Q: A methionine on a loop of the target lies against the CDR3 loop of a nanobody binder. The target is a resolvase/invertase-type recombinase catalytic domain-containing protein from Amycolatopsis.

The target sequence is: MTTLAKDQTGTWDYDKVPEAAVTMPLAYGYMRVPADAPDSKVLGTERAMRIYAAKLGYYLIEIFYEFHCGSQETFNELVHELQRADAHAVVVPSYRHFARSVLLQNNFVAKLEFDAQAKVFELRGADV

The starting binder is: EVQLVESGGGVVQPGRSLRLSCAASGFTISDYVMHWVRQAPGKGLEWIGNINIHGYPTYNPSLKSLVTISRDDSTNTLYLQMNSLRAEDTAIYYCARMEFTEASLYSPYMGFASWGKGTLVTVSS

Predicted starting complex, target first:
């Protein structure tokens, strides 16, 4: 029987139930990083994305970073990884990280939803 | 004091449906990710699914077609609907509240600070 200790938070007792551990469902991140972006801003946004994913009930396993304006190569790698891992959640700082125009943003979101069956969660659209 | 009380378990015939409840007190259920987990006799814990603070559920892929998780914020109650029950669904069913800690950001493993005592579901002819 596995009992969580209230005094030291939810630490799992591995010695009592060695195969009782369960894993969180996975989420992936996607972030456009302009060439002149400060490292502290990128790291802060990354941490905010991890916190948000956790509040949504996911473990954010990897963030795909897009460094090239106009390229879809990194986005296509994200779609492929979601399919390979059978993962269904994507976290972005905002939809502008996909594209500048709303029409193109909608196309990227639709491709994730259609091709990978993934829901896209926008960090700046949630105050949780 | 945080409390979680599961109910609705019992003996049920194969092929039937059953709805479990988890009454929460001491906190607002919609502020947390809430989980259902089960443990069959002699086996480890199996994650069934969760429901996030926005009311969206996520399910264990192997159980996705058989279960539905919902929440009633006005009664502070979490629900698990199970359909087409089979003998292998015999287990103690727990609801659990997920804690947001620094450690949860760096570990893929679930860590629950608050559990109910469980409710037994026996699927038997």
């Amino acid at each position: 029987m596995t009992t969580l200790a209230k005094d030291q938070t939810g630490t799992w007792d591995y010695d009592k139930v060695p195969e009782a551990a369960v894993t969180m469902p996975l989420a992936y991140g996607y972030m456009r990083v302009p060439a002149d972006a400060p490292d502290s801003k990128v790291l802060g946004t990354e941490r905010a994305m991890r916190i948000y994913a956790a509040k949504l009930g996911y473990y954010l396993i990897e963030i795909f970073y897009e460094f090239h304006c106009g390229s879809q190569e990194t986005f296509n790698e994200l779609v492929h990884e979601l399919q390979r891992a059978d993962a269904h959640a994507v976290v972005v700082p905002s939809y502008r990280h996909f594209a500048r125009s709303v029409l193109l943003q909608n196309n990227f979101v639709a491709k994730l939803e259609f091709d990978a069956q993934a829901k896209v969660f926008e960090l700046r659209g949630a105050d949780v | 004091e945080v409390q979680l009380v599961e109910s609705g378990g019992g003996v049920v015939q194969p092929g039937r449906s059953l709805r479990l409840s988890c009454a929460a007190s001491g906190f607002t259920i919609s502020d947390y990710v809430m989980h259902w987990v089960r443990q069959a006799p002699g086996k480890g814990l199996e994650w069934i699914g969760n429901i996030n603070i926005h009311g969206y559920p996520t399910y264990n892929p192997s159980l996705k077609s058989l279960v539905t998780i919902s929440r009633d914020d006005s009664t502070n109650t979490l629900y698990l609907q199970m359909n087409s029950l089979r003998a292998e669904d015999t287990a103690i069913y727990y609801c659990a509240r997920m804690e947001f800690t620094e450690a949860s950001l760096y570990s893929p493993y679930m860590g629950f600070a608050s559990w109910g005592k469980g409710t037994l579901v026996t699927v038997s002819s």

How do they meet?

A: Every structure and binding effect here is a computed prediction, not a measurement. Numbering runs sequentially along each chain, with no antibody scheme. That methionine is target Met24, and CDR3 forms backbone hydrogen bonds with it and target Val22. CDR3 also covers the target helix from Arg47 to Leu56, while CDR2 sits at the helix's end. Each step mutates the template, meaning the best binder so far.

Q: Does changing glutamate 102 to glycine and proline 108 to glycine weaken binding?

A: Yes, predicted binding is far weaker, and the template stays. In CDR3, binder Glu102 forms a salt bridge with target Arg47, while binder Pro108 bonds to the backbone of target Met24 and rests on target Tyr59. The variant has no reliable pose, but glycines remove both side chains and may loosen the loop.

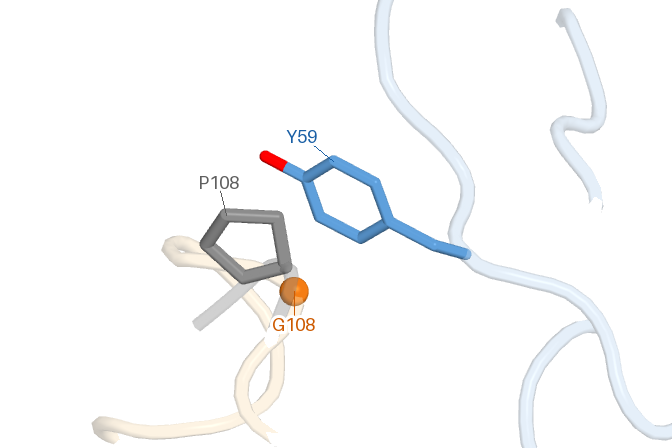
Proline 108 to glycine is shown beside target Tyr59, with the old side chain gray, the new residue orange and the target blue. These views use one predicted model apiece and draw its polar contacts as dashes; the text goes by what most predictions agree on, which may be fewer bonds.

Q: Which direction does binding move with isoleucine 53 to phenylalanine and leucine 105 to isoleucine?

A: Sharply downward in the prediction, so neither is kept. Binder Ile53 in CDR2 grazes target Lys55, and binder Leu105 in CDR3 lies on target Arg50 and Ile51. A bulky ring or altered branching might fit the helix poorly, but the variant cannot be placed confidently.

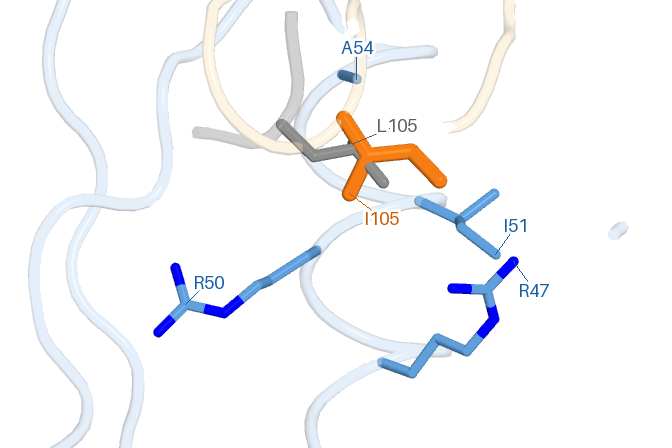
Leucine 105 to isoleucine appears with target Arg47, Arg50, Ile51 and Ala54.

Q: Do histidine 54 to valine and threonine 58 to phenylalanine make the binder less effective?

A: Yes, it is predicted to bind less well, and the template stands. In CDR2, binder His54 brushes target Tyr52 and Leu56, while binder Thr58 meets target Pro25 and hydrogen-bonds to target Tyr58. Phenylalanine lacks threonine's hydroxyl, a possible cost, though the new pose is uncertain.

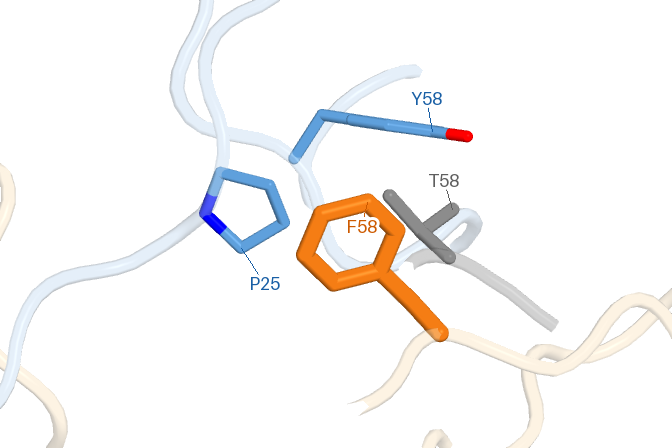
Threonine 58 to phenylalanine appears with target Pro25 and Tyr58.

Q: What affinity change is expected for leucine 105 to isoleucine with alanine 113 to tyrosine?

A: A decrease is expected, so both are dropped. Binder Ala113 in CDR3 only skims target Thr9, and tyrosine needs much more room. Isoleucine 105 again accompanies a loss, but with a second mutation present and no dependable pose, it cannot take the blame alone.

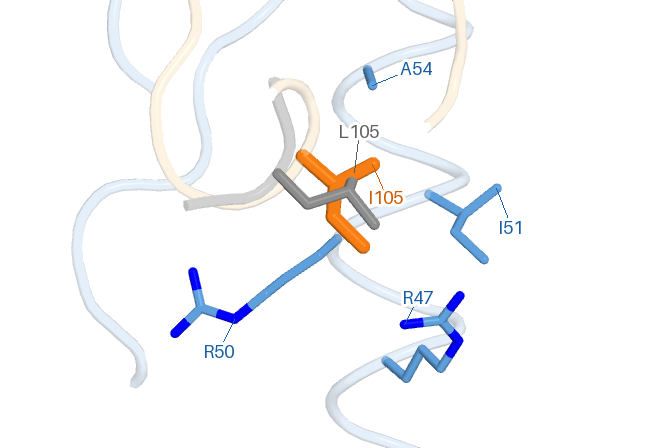
Leucine 105 to isoleucine is drawn against target Arg47, Arg50, Ile51 and Ala54.

Q: Should I expect glutamate 102 to aspartate and tyrosine 109 to proline to boost binding?

A: No, expect a decline, leaving the template unchanged. Aspartate keeps the charge but has less reach toward target Arg47. Binder Tyr109 lies on target Ala21 and Thr23, and proline would remove its ring and constrain the backbone of CDR3. These are inferences, since the variant's placement is unresolved.

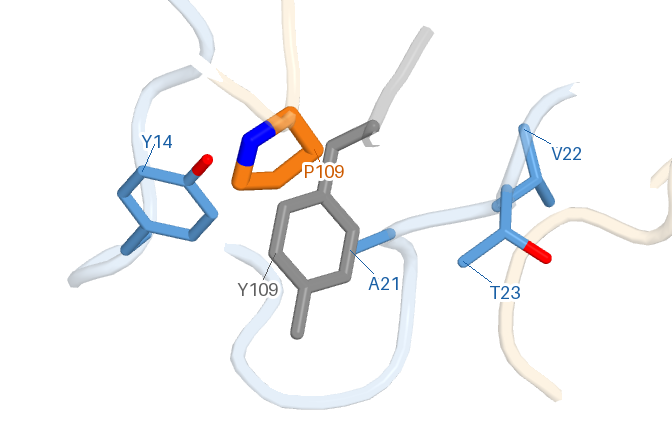
Tyrosine 109 to proline is laid onto the earlier pose, with target Tyr14, Ala21, Val22 and Thr23.

Q: Is glutamate 102 to glycine with alanine 113 to serine bad news for binding?

A: Yes, predicted binding falls, and neither carries forward. Glycine cannot make the salt bridge to target Arg47, and serine adds a polar group near target Thr9. No trustworthy pose shows which matters.

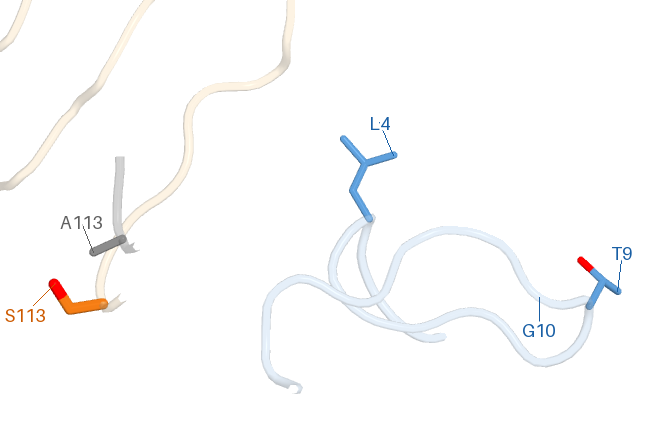
Alanine 113 to serine appears with target Leu4, Thr9 and Gly10.

Q: Does changing histidine 54 to leucine and glycine 111 to arginine weaken binding?

A: No, it strengthens predicted binding, and this becomes the template. Where binder His54 makes only glancing contact, Leu54 settles against target Leu56 and Phe121, a greasy patch that plausibly suits it. Binder Gly111 in CDR3 has no steady partner, whereas Arg111 lies against target Tyr14. The pose shifts, and binder Tyr56 also reaches target Phe121. Either mutation, or both, could supply the gain.

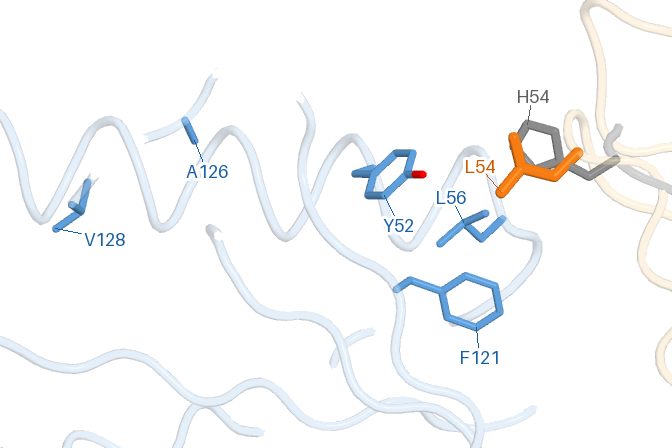
Histidine 54 to leucine appears with target Tyr52, Leu56 and Phe121.

Q: Which way does binding move with tyrosine 56 to tryptophan and threonine 58 to arginine?

A: It stays about flat in the prediction, so the template holds. Either ring at binder position 56 covers target Lys119 and Phe121. Binder Arg58 keeps contact with target Pro25 but loses the hydrogen bond to target Tyr58. A new backbone bond between binder Ile53 and target Lys55 may help compensate.

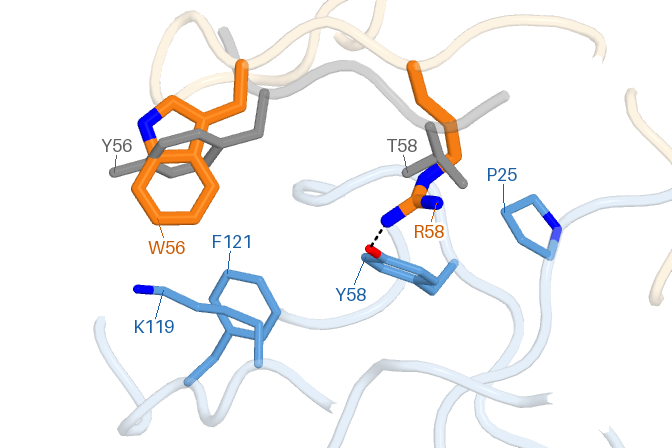
Tyrosine 56 to tryptophan and threonine 58 to arginine appear with target Pro25, Tyr58, Lys119 and Phe121.

Q: Do proline 108 to leucine and alanine 113 to isoleucine render the binder less effective?

A: Yes, far less effective by prediction, and both are discarded. The pose shifts, and binder Leu108 lands on target Arg50 and Ile51, giving up proline's contacts with target Met24 and Tyr59. Binder Ile113 gains a backbone hydrogen bond to target Thr11, but binder Leu105, Tyr106 and Tyr109 all lose contacts. Since the glycine variant also fares badly, proline may be holding CDR3 in shape.

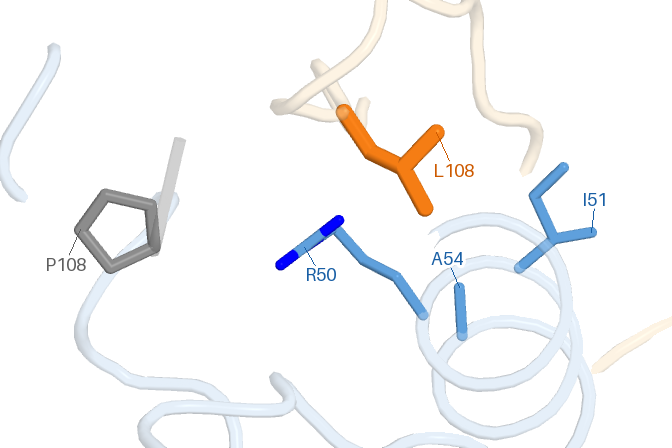
Proline 108 to leucine appears with target Arg50, Ile51 and Ala54, the old binder laid onto the new pose.

Q: What is the expected affinity change for valine 33 to tryptophan with glutamate 102 to tryptophan?

A: A large predicted decrease, so the template stays. Binder Val33 in CDR1 fits against target Lys55 and Gly57, where tryptophan may be too big. The other tryptophan cannot form a salt bridge with target Arg47. Without a credible pose, both explanations are tentative.

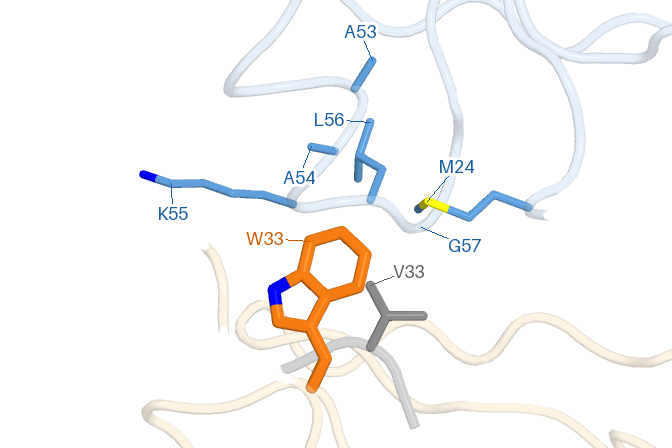
Valine 33 to tryptophan appears with target Met24 and Ala53 through Gly57.

Q: Should I expect a boost from glutamate 102 to glycine and leucine 105 to valine?

A: No, expect about the same binding and no new template. Binder Gly102 loses the salt bridge, while binder Val105 keeps target Arg50 and Ile51 and adds target Ala54. Either the bridge is dispensable here or valine offsets its loss.

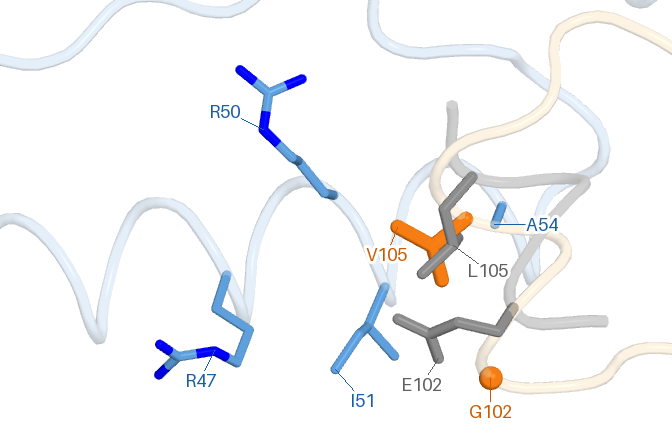
Leucine 105 to valine and glutamate 102 to glycine appear with target Arg47, Arg50, Ile51 and Ala54.

Q: Is leucine 54 to glycine with glutamate 102 to isoleucine bad news for binding?

A: Yes, computed binding drops, and neither is kept. Binder Gly54 lets go of target Leu56 and Phe121, and binder Tyr56 loses that phenylalanine too. Binder Ile102 merely brushes target Arg47. Since the previous step tolerates losing the salt bridge, the missing leucine seems the likelier cause.

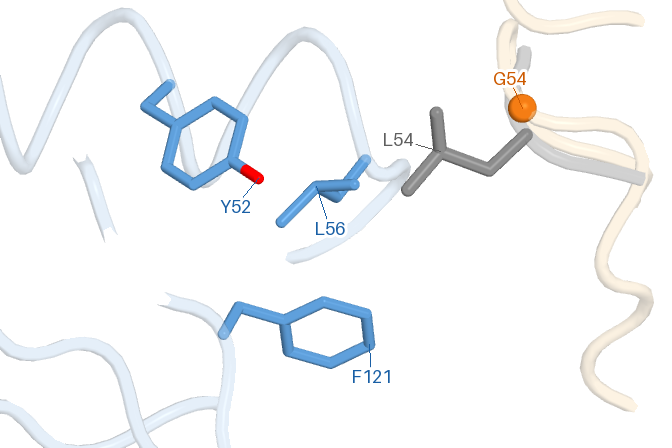
Leucine 54 to glycine appears with target Tyr52, Leu56 and Phe121.

Q: Does changing asparagine 52 to leucine and isoleucine 53 to glutamine weaken binding?

A: Yes, the predicted loss is large, and the template remains. Binder Asn52 touches target Leu56 and hydrogen-bonds to its backbone, while binder Ile53 leans on target Lys55. Leucine may crowd the end of the helix, though the variant has no settled pose to show it.

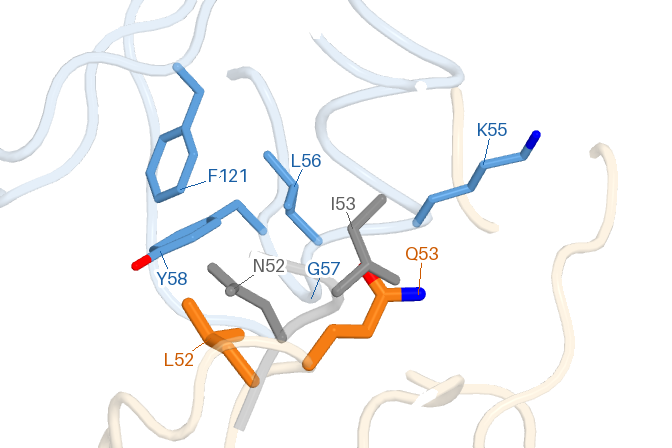
Asparagine 52 to leucine and isoleucine 53 to glutamine appear with target Lys55 through Tyr58 and Phe121.

Q: Which direction does binding take with tyrosine 56 to phenylalanine and leucine 105 to valine?

A: Upward in the prediction, and both enter the template. Binder Phe56 still covers target Lys119 and Phe121, and binder Val105 still meets target Arg50 and Ile51, so their own contacts do not explain the gain. Elsewhere, binder Lys64 gains a salt bridge with target Asp86, and binder Met98 reaches target Gly57, while some packing on target Lys55 goes. The smaller side chains may allow a closer fit.

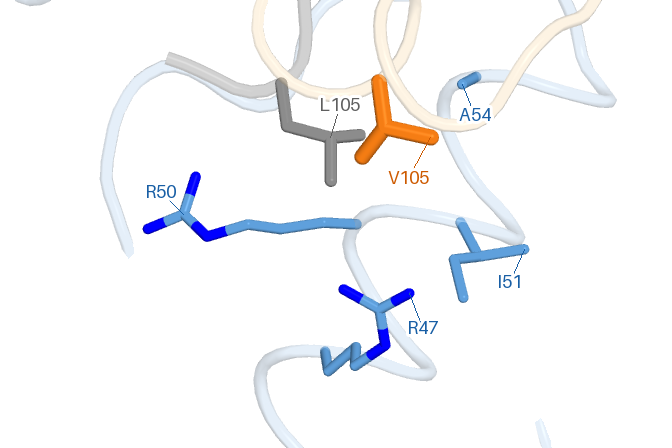
Leucine 105 to valine appears with target Arg47, Arg50, Ile51 and Ala54.

Q: Do leucine 54 to aspartate and phenylalanine 56 to tyrosine make the binder less effective?

A: Yes, modelled binding is much weaker, so both are dropped. Binder Asp54 only grazes target Tyr52 and Leu56, neither mutated residue holds target Phe121, and the salt bridge to target Asp86 disappears. Tyrosine reaches that phenylalanine in an earlier template with binder Leu54, so a charge on the greasy patch is the stronger suspect.

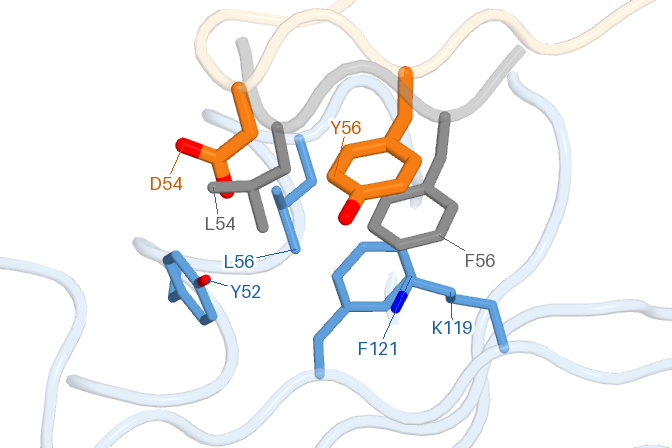
Phenylalanine 56 to tyrosine and leucine 54 to aspartate appear with target Tyr52, Leu56, Lys119 and Phe121.

Q: What affinity change is expected for tyrosine 109 to threonine with methionine 110 to isoleucine?

A: None to speak of is predicted, and the template is unchanged. Binder Thr109 trades tyrosine's packing on target Thr23 for light touches along that loop. Binder Ile110 keeps methionine's backbone bond to target Val22 and its packing from there to target Met24, which may explain the tolerance.

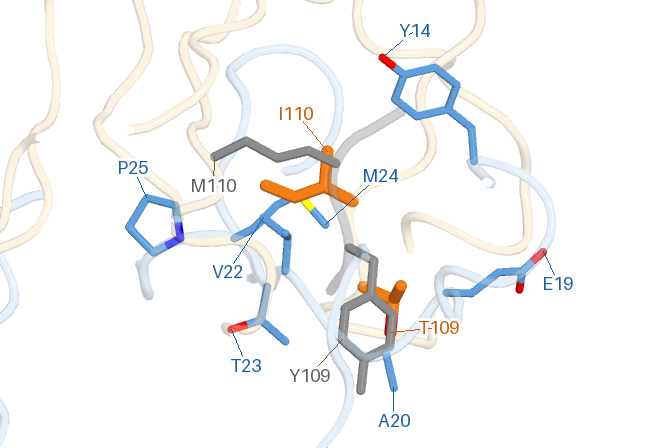
Tyrosine 109 to threonine and methionine 110 to isoleucine appear with target Glu19, Val22, Thr23 and Met24.

Q: Should I expect asparagine 52 to glycine and phenylalanine 112 to aspartate to boost binding?

A: Yes, a boost is predicted, and this becomes the template. The direct contacts hardly explain it. Binder Gly52 only skims target Lys55 and Leu56, and binder Asp112 brushes target Tyr14, replacing a CDR3 ring with no steady target partner. The pose shifts, however, bringing binder Val33 onto target Lys55, binder His35 onto target Met24 and binder Leu45 onto target Val22. That reseating may outweigh the losses, which include the salt bridge to target Asp86.

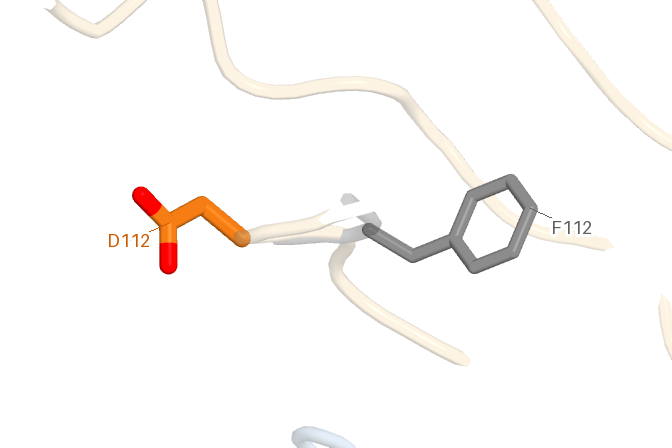
Phenylalanine 112 to aspartate is shown with the old binder laid onto the new pose and no target residue close enough to draw.

Q: Is isoleucine 53 to glutamine with valine 105 to tryptophan bad news for binding?

A: Neither good nor bad in the prediction, so the template stands. Binder Gln53 retains isoleucine's backbone bond and packing with target Lys55, and binder Trp105 covers target Arg50, Ile51 and Ala54 as valine does. The pose shifts, and binder Leu54 leaves its patch without a clear net cost. Glutamine's tolerance here suggests that leucine 52 drives the loss in their shared step.

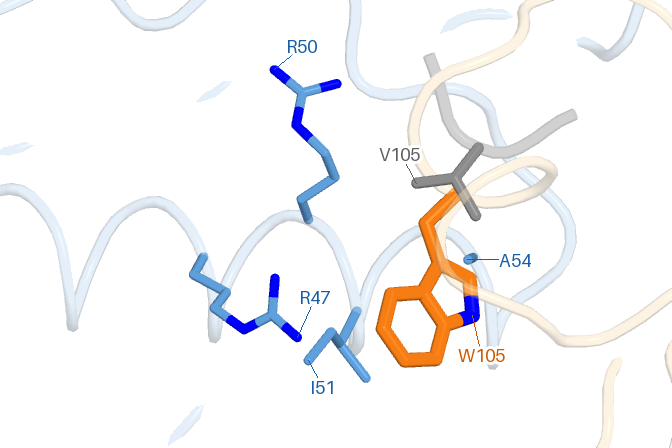
Valine 105 to tryptophan appears with target Arg47, Arg50, Ile51 and Ala54, the old binder laid onto the new pose.

Q: Which design ranks best overall?

A: The template carrying Gly52, Leu54, Phe56, Val105, Arg111 and Asp112. Its predicted binding is far better than the starting binder's, and its interface is modelled with confidence.

Its sequence is: EVQLVESGGGVVQPGRSLRLSCAASGFTISDYVMHWVRQAPGKGLEWIGNIGILGFPTYNPSLKSLVTISRDDSTNTLYLQMNSLRAEDTAIYYCARMEFTEASVYSPYMRDASWGKGTLVTVSS

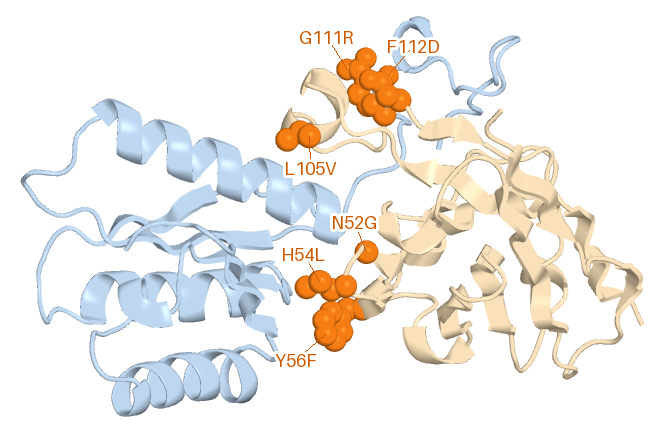
The final complex shows the target in pale blue, the binder in pale orange and side chains that differ from the start as orange spheres.

Q: What does this target want from a binder?

A: The predictions favor a CDR3 that pairs with the backbone of target Val22 and Met24, using binder Pro108 and a hydrophobic residue at 110, with binder Arg111 against target Tyr14. In CDR2, they favor leucine at 54 and an aromatic ring at 56 over target Leu56, Lys119 and Phe121. On the target helix, they favor valine at binder positions 33 and 105, although 105 also accepts tryptophan. Binder Gly52 and Asp112 are favored as a pair, and framework residues Leu45, Trp47 and Trp115 extend the binder's contact onto target Trp12, Val22 and Pro25.

The predictions argue against replacing binder Pro108, putting aspartate or glycine at 54, adding bulk at 33 or 52, or using isoleucine at 105. Because every step pairs mutations, these preferences for single positions remain inferences.